# Mutating a minibinder against a bacterial SCP orthologue domain

A phenylalanine on a helix, set among leucines, is the landmark of this site on the bacterial SCP orthologue domain-containing protein from Aeriscardovia sp. The structures and binding outcomes discussed here are all computational estimates, and none has been measured.

The target, possibly one domain of the full protein: MKRKKKTDPKRAPTRPEFHGASLSPSELRACIKGLEEGGLEACPRELVAKAVRFCASLLEEACPGESMEVRIVPFAACKVLQGTSPDPHNLTPPDFLEISPEIFLKLSFGLESWQDARPYLNISQLSRAKELGVLFPLLSAEK

The 68-residue starting minibinder: PMTFEEAFEEVLREEREEGEEVEPNDPRFLERVAQRLVQRALEEGDAAALFEAFKRLAEARLEIAAQQ

Backbone model:
């Protein structure tokens, strides 16, 4: 059966499934400018949701796995990192990183360092979160 | 879209012109090459290239961390 469910026109954007999603250069610049000037409240909510889902997709593609769930409530959740668990059937709940959309986007765009953001992250397992932390920033053009 | 080989040669040339001693297998150098690919993919709006570029960037950063 061909998977056509993702193209169902009745599906509202309440489901954050952004495979192959894009974030244009102008959208990226607008999101960065808004975050620098007033934080998340300065950005249109639709732009924030799009940026969060795009960045979450980058993580999911770059380090696929099921050992850690990254939660960016309310816009996205993704599972990342290969497991070293002796439970091959995923019967044990994954570790998690819960992070606000604002902090997630600041980290993704290089507007905040992982070290400075650390007190604002809700982390179930520090070493797994630290593995993920080395991947940030995701979209900074500057070295 | 820019290939890895094109980005590799471009970054290598630029850094050598700046007087840097570059080791091409150094994951820190490979990180900078991948950053160039990310930059180009963003400028062109090429999502497939961006995902592939970021996969290379993530690989380099993970290698750097493993050596720490």
């Amino acid at each position: 059966m061909k998977r056509k469910k993702k193209t169902d026109p009745k599906r509202a954007p309440t489901r954050p499934e952004f495979h192959g999603a894009s974030l244009s250069p102008s959208e990226l610049r607008a999101c960065i400018k808004g975050l620098e000037e007033g934080g998340l409240e300065a950005c249109p909510r639709e732009l924030v949701a799009k940026a969060v889902r795009f960045c979450a997709s980058l993580l999911e593609e770059a380090c696929p796995g099921e050992s850690m769930e990254v939660r960016i409530v309310p816009f996205a959740a993704c599972k990342v990192l290969q497991g070293t668990s002796p439970d091959p059937h995923n019967l044990t709940p994954p570790d998690f990183l819960e992070i606000s959309p604002e902090i997630f986007l600041k980290l993704s765009f290089g507007l905040e360092s992982w070290q400075d953001a650390r007190p604002y992250l809700n982390i179930s397992q520090l070493s797994r979160a630290k593995e993920l932390g080395v991947l940030f920033p995701l979209l900074s053009a500057e070295k | 879209p820019m290939t890895f080989e094109e980005a590799f040669e471009e970054v290598l040339r630029e850094e050598r012109e700046e007087g840097e001693e570059v080791e091409p297998n150094d994951p820190r150098f490979l990180e900078r090459v991948a950053q160039r690919l990310v930059q180009r993919a963003l400028e062109e709006g090429d999502a497939a290239a961006l995902f592939e570029a970021f996969k290379r960037l993530a690989e380099a950063r993970l290698e750097i961390a493993a050596q720490q």

That phenylalanine is target F54, which meets L50 and F51 on the binder's third helix. Watch the names, because the binder has an F54 too. Each candidate is made from, and compared with, the best design so far, called the template.

## 1. F51→L

The F51→L variant is predicted to bind on par with the template, which stays unchanged. In helix 3, the phenylalanine lies against target F54, S57, L58 and E61. Leucine keeps E61 and picks up target F18, as does binder A47, so the new contacts may offset the lost ones.

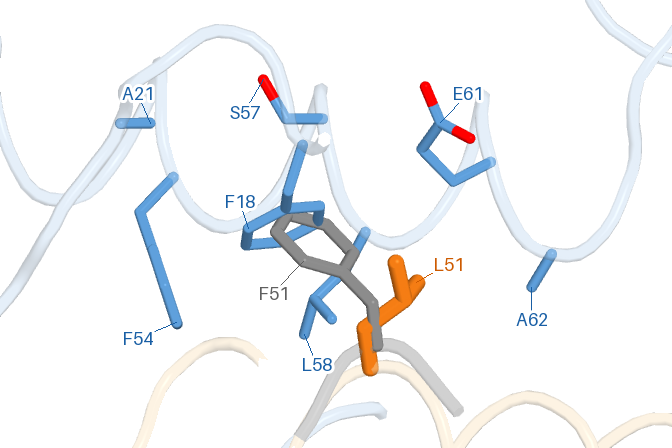
F51→L, with the old side chain in gray, the new one in orange, and target residues including F18, F54 and E61 in blue. Each close-up shows one of several predicted models, with close polar atoms joined by dashes; only those that persist from model to model count as bonds in the text.

## 2. K55→E

For binding the target, K55→E presumably makes the binder far inferior to the template. This helix 3 lysine only grazes target E61 and A62. Glutamate holds no steady contact, and the binder shifts, bringing its Q35 against target E142. Repulsion from target E61 is a plausible cause.

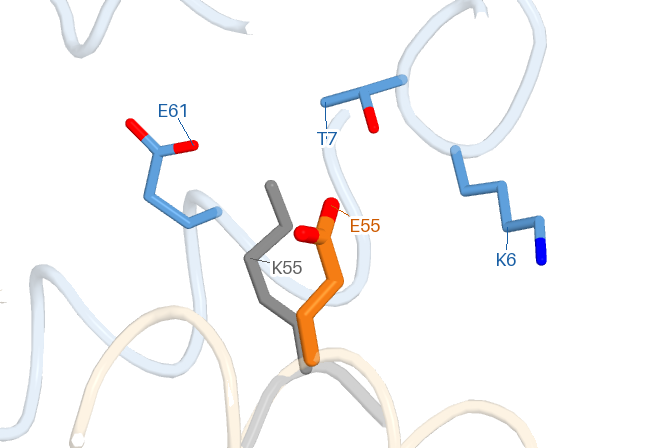
K55→E with target K6, T7 and E61, the old binder overlaid on the new pose.

## 3. L62→V

With L62→V, the binder is expected to bind much less avidly. The leucine, late in helix 3, rests on target L135, whereas the valine candidate cannot be placed reliably. Valine's shorter reach and poorer fit in helices could both contribute.

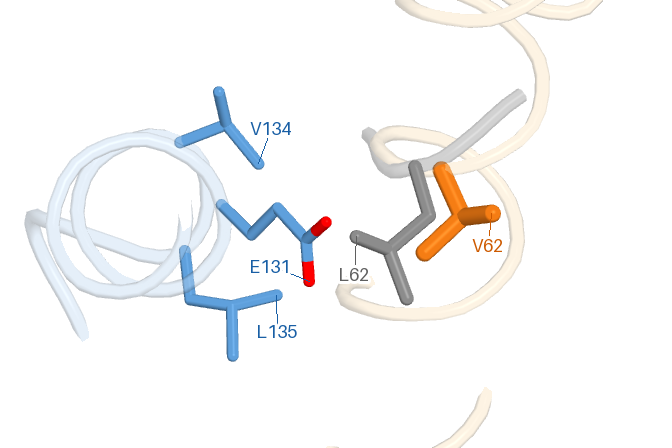
L62→V laid onto the earlier pose, beside target E131, V134 and L135.

## 4. A47→S

The A47→S variant is predicted to bind far more strongly than the template. Alanine, early in helix 3, just brushes target A21 and S22. Serine sits against target S22 and F54 and hydrogen bonds to the L23 backbone, while binder K55 gains a salt bridge with target E61. The small hydroxyl probably anchors the helix to this target loop. This candidate becomes the template.

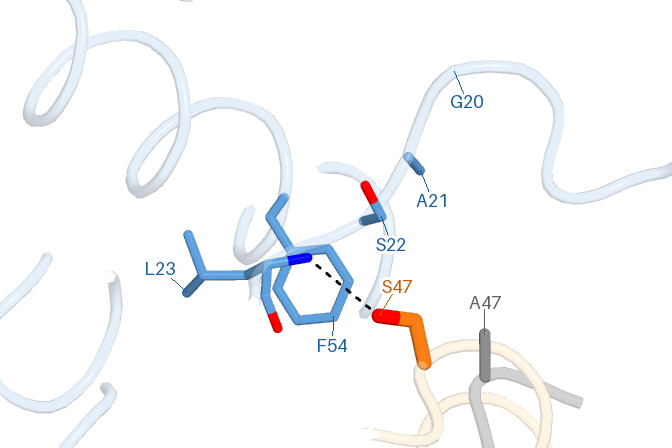
A47→S among target A21, S22, L23 and F54.

## 5. S47→M

In binding terms, S47→M presumably leaves the binder far behind the template. Methionine touches target L23, P25 and F54 but gives up the hydrogen bond to the L23 backbone. Binder A65 gains target V134, and binder L42 loses target L139. Greasy bulk seems a poor substitute for the hydroxyl, and serine stays.

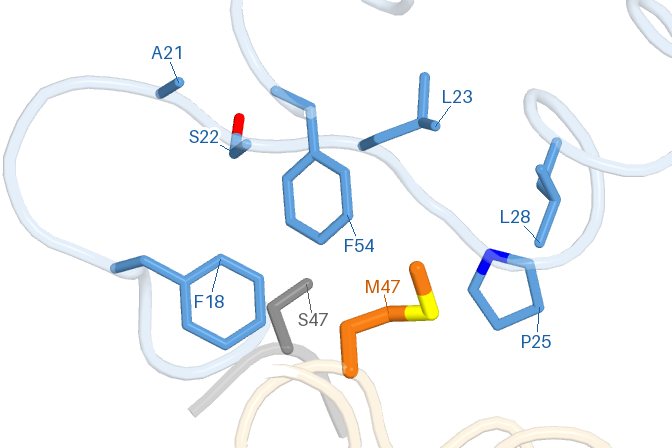
S47→M near target S22, L23, P25 and F54.

## 6. L62→W

With L62→W, the binder is expected to bind the target more avidly. Where leucine reaches only target L135, tryptophan spreads across C63, L81, E131, V134 and L135, suggesting a broad patch that suits a large ring.

The pose also moves. Binder Q35 and V38 now meet target A141, with Q35 hydrogen bonding to its backbone, while binder L42 and L50 leave target L139 and binder S47 leaves target F54. W62 joins S47 in the template.

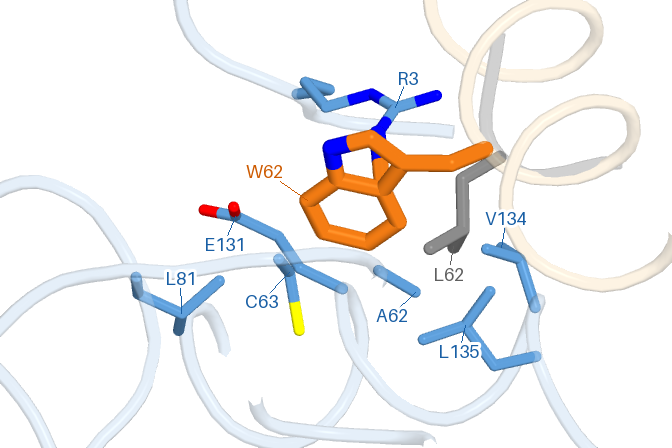
L62→W with target C63, L81, E131, V134 and L135, the old binder overlaid on the new pose.

## 7. K55→T

The K55→T variant is predicted to show far weaker binding than the template. Lysine lies against target E61, while threonine hardly reaches E61 or A62. The binder shifts, regaining target L139 through L42 and L50 but pulling Q35 and V38 off target A141. Together with K55→E, this suggests that a long, positive side chain belongs opposite target E61.

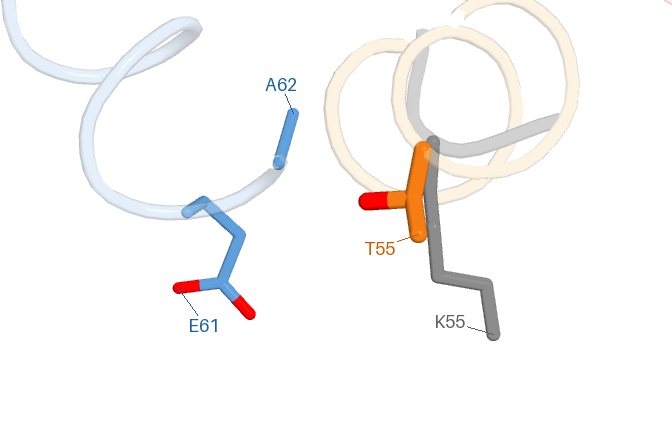
K55→T by target E61 and A62, the old binder superimposed on the new pose.

## 8. E21→N

As for binding, E21→N presumably leaves the binder level with the template. Neither residue at this binder loop position makes lasting contact with the target, which probably explains why removing the charge matters little. The mutation is not kept.

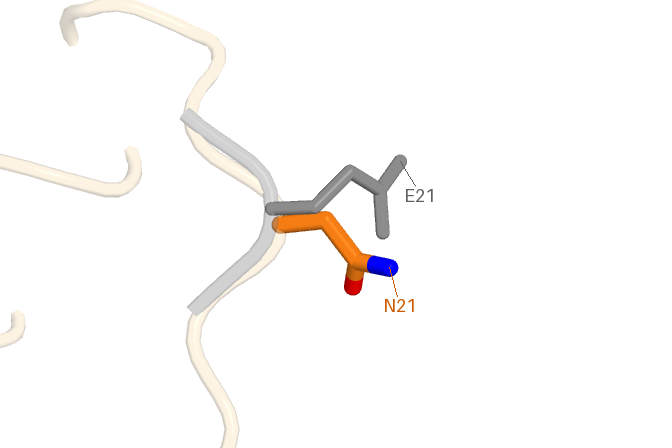
E21→N, with no target residue near enough to draw.

## 9. V38→L

With V38→L, the prediction is that the binder holds the target less avidly. Valine in helix 2 fits against target A141. Leucine only skims target S140 and A141, and binder L57 loses its own A141 contact. The longer side chain may disturb how the target's tail settles against helices 2 and 3.

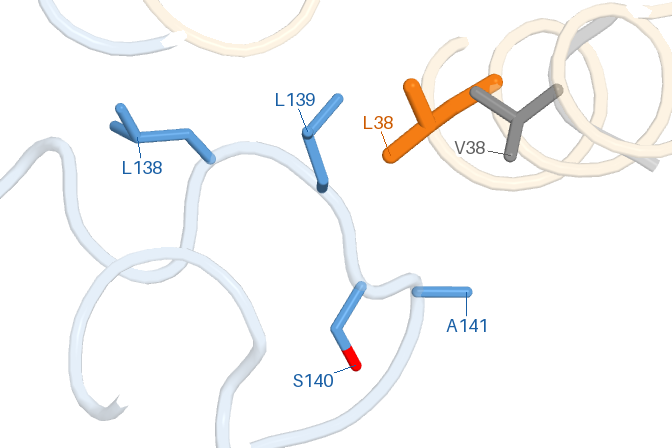
V38→L alongside target L138, L139, S140 and A141.

## 10. E59→R

The E59→R variant is expected to bind about as well as the template. Glutamate in helix 3 scarcely meets target E61 and A62, whereas arginine forms a salt bridge with E61 and hydrogen bonds to its backbone. Binder F54 gains target F54, but binder L57 loses target A141. The changes may cancel, or an exposed salt bridge may add little, and the template keeps E59.

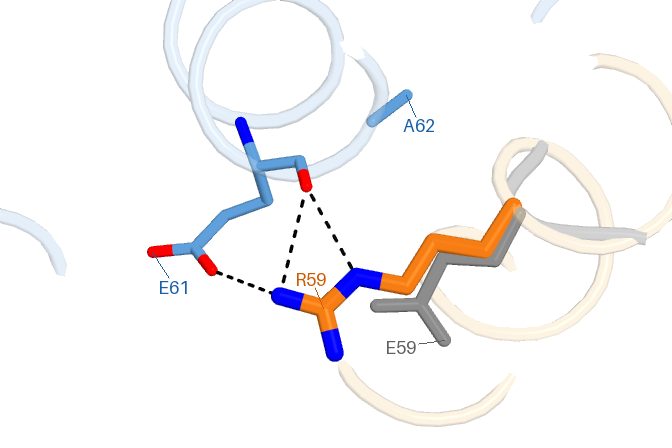
E59→R opposite target E61 and A62.

## 11. P24→A

In terms of binding, P24→A presumably puts the binder on par with the template. Neither proline nor alanine in this binder loop engages the target steadily, and any added flexibility appears to be tolerated. Proline remains.

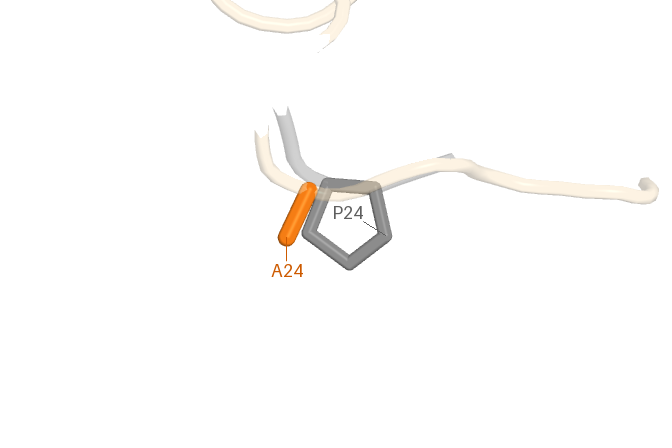
P24→A, with no target residue within drawing range.

## 12. F51→A

With F51→A, the binder is predicted to bind far less avidly. Alanine touches target F18 and E61 but gives up target F54, S57 and L58. The pose shifts, taking binder Q35 and V38 off target A141, although binder A58 gains target A62 and binder R61 gains target L135.

Leucine has the same partners as alanine yet is tolerated in the earlier template, so those contacts alone don't explain the result. The position may need some hydrophobic bulk.

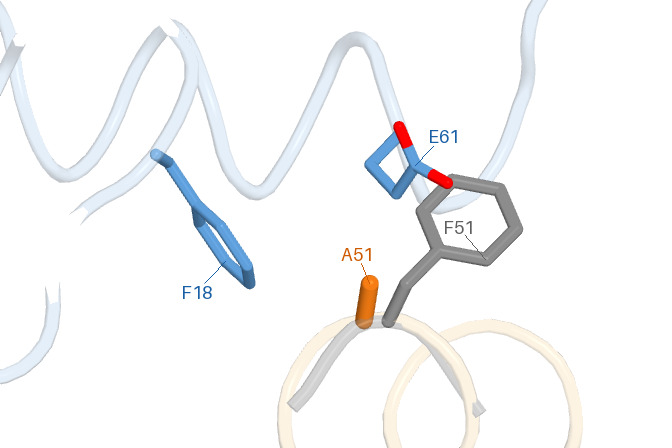
F51→A with target F18 and E61, the old binder laid onto the new pose.

## 13. S47→R

The S47→R variant is expected to show weaker binding than the template. Serine hydrogen bonds to target S22 and the L23 backbone, while arginine loses these bonds and brings its positive charge near target R15. The binder moves, gaining contacts through its F54 and A58 but detaching Q35 and V38 from target A141. Both the missing hydroxyl and charge repulsion probably contribute.

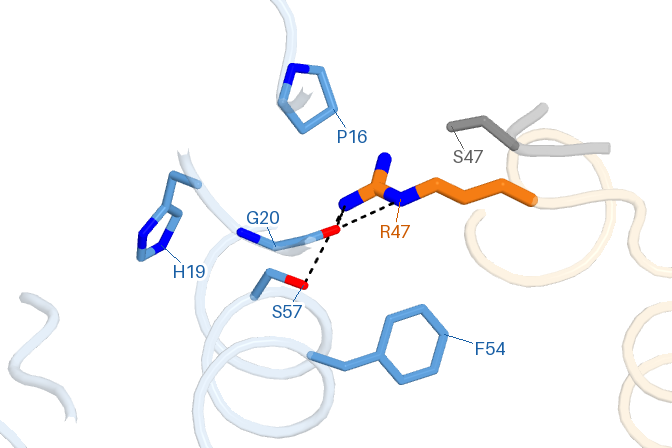
S47→R with target P16, H19, G20, F54 and S57, the old binder overlaid on the new pose.

## 14. E17→A

For target binding, E17→A presumably makes the binder about equal to the template. This helix 1 position has no stable target contact before or after, so there seems little for the mutation to alter. It is not carried forward.

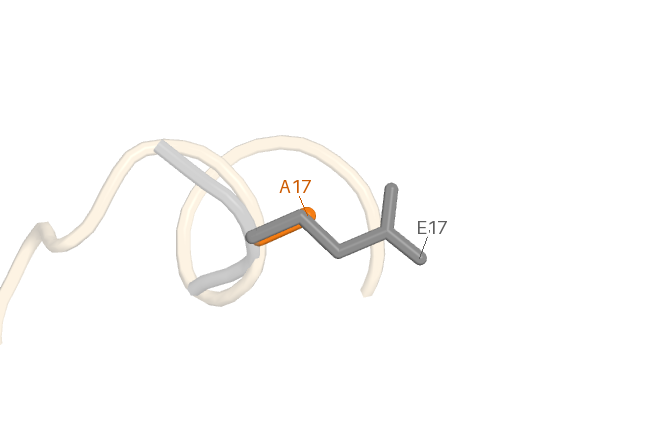
E17→A, with no target residue close enough to show.

## 15. L57→N

With L57→N, the binder is predicted to bind less avidly. The helix 3 leucine presses on target A141, but asparagine only brushes target S140. Hydrogen bonds to the target backbone also disappear, from binder Q35 to A141 and from binder R61 to S140. A nonpolar side chain here likely helps position the target's tail for those bonds.

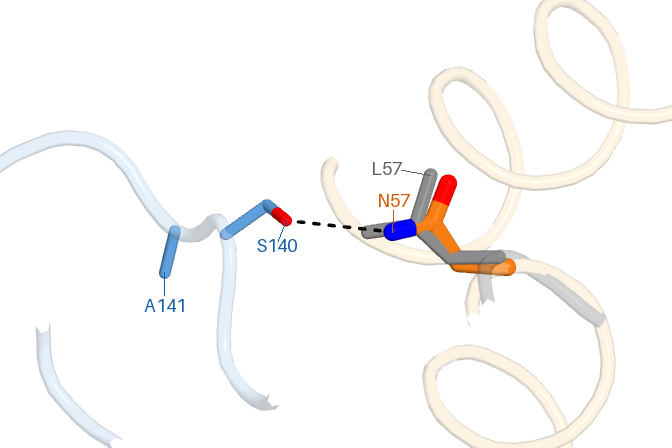
L57→N next to target S140 and A141.

## 16. E63→K

The E63→K variant will presumably match the template in binding. Neither side chain at this helix 3 position keeps hold of the target. Binder F54 gains target F54 and binder R61 bonds to the target E142 backbone, apparently without benefit. The template is unchanged.

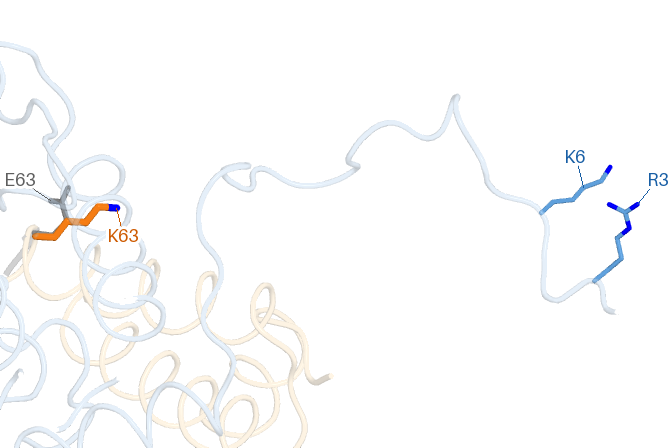
E63→K with target R3 and K6.

## 17. R61→Q

Where binding is concerned, R61→Q presumably makes the binder far inferior to the template. Arginine reaches from helix 3 to hydrogen bond with the backbone of target P137 and S140. With glutamine, no dependable pose emerges. It is shorter and uncharged, so it probably cannot bridge the same backbone carbonyls.

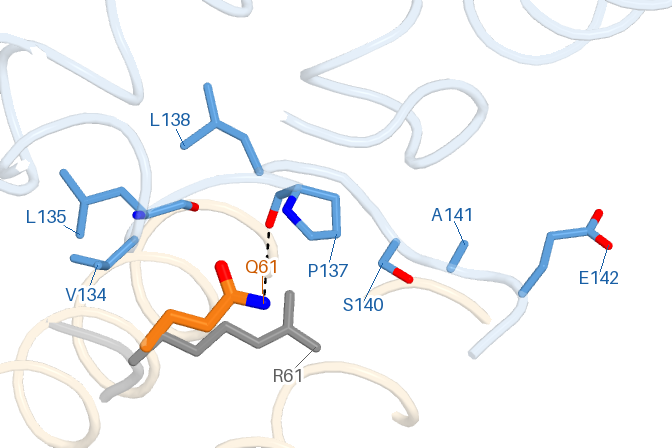
R61→Q near target L135, P137, S140 and E142.

## 18. F54→L

With F54→L, the binder is expected to bind much less avidly. Binder F54, midway along helix 3, nestles among target L28, L58 and L139. The leucine candidate's placement is too uncertain to read contacts from, but this hydrophobic patch may need the ring's size and flat shape.

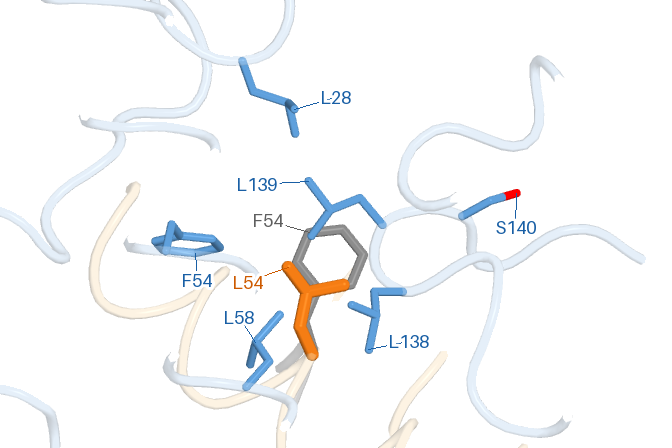
F54→L laid onto the earlier pose, among target L28, F54, L58 and L139.

## The final design and what this target wants

The best design is candidate 6, carrying A47→S + L62→W, and it is predicted to bind far better than the starting minibinder.

Its sequence: PMTFEEAFEEVLREEREEGEEVEPNDPRFLERVAQRLVQRALEEGDSAALFEAFKRLAEARWEIAAQQ

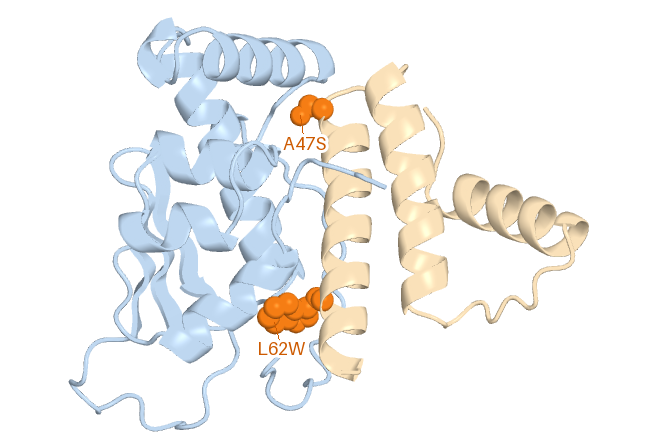
The final complex, with the target in pale blue, the binder in pale orange, and the side chains from A47→S + L62→W as orange spheres.

The predictions favor a hydrophobic face on binder helix 3. L50 and F51 cover target F54, the binder's own aromatic F54 meets target L28, L58 and L139, and a large W62 spans the patch around target L81 and L135. Binder V38 and L57 supply nonpolar support for target A141.

They also favor particular polar residues around that face: a small hydrogen-bonding serine at binder position 47 for target S22 and L23, lysine at 55 opposite target E61, and arginine at 61 for the backbone of the target's tail, which binder Q35 also engages.

The changes to avoid, on these predictions, are bulky residues at binder position 47, acidic or short ones at 55, leucine at 38, asparagine at 57, and smaller side chains at 54, 61 or 62. Position 51 tolerates leucine in the starting design but not alanine in the final one. The mutations tried at 17, 21, 24, 59 and 63 leave expected binding about where it is.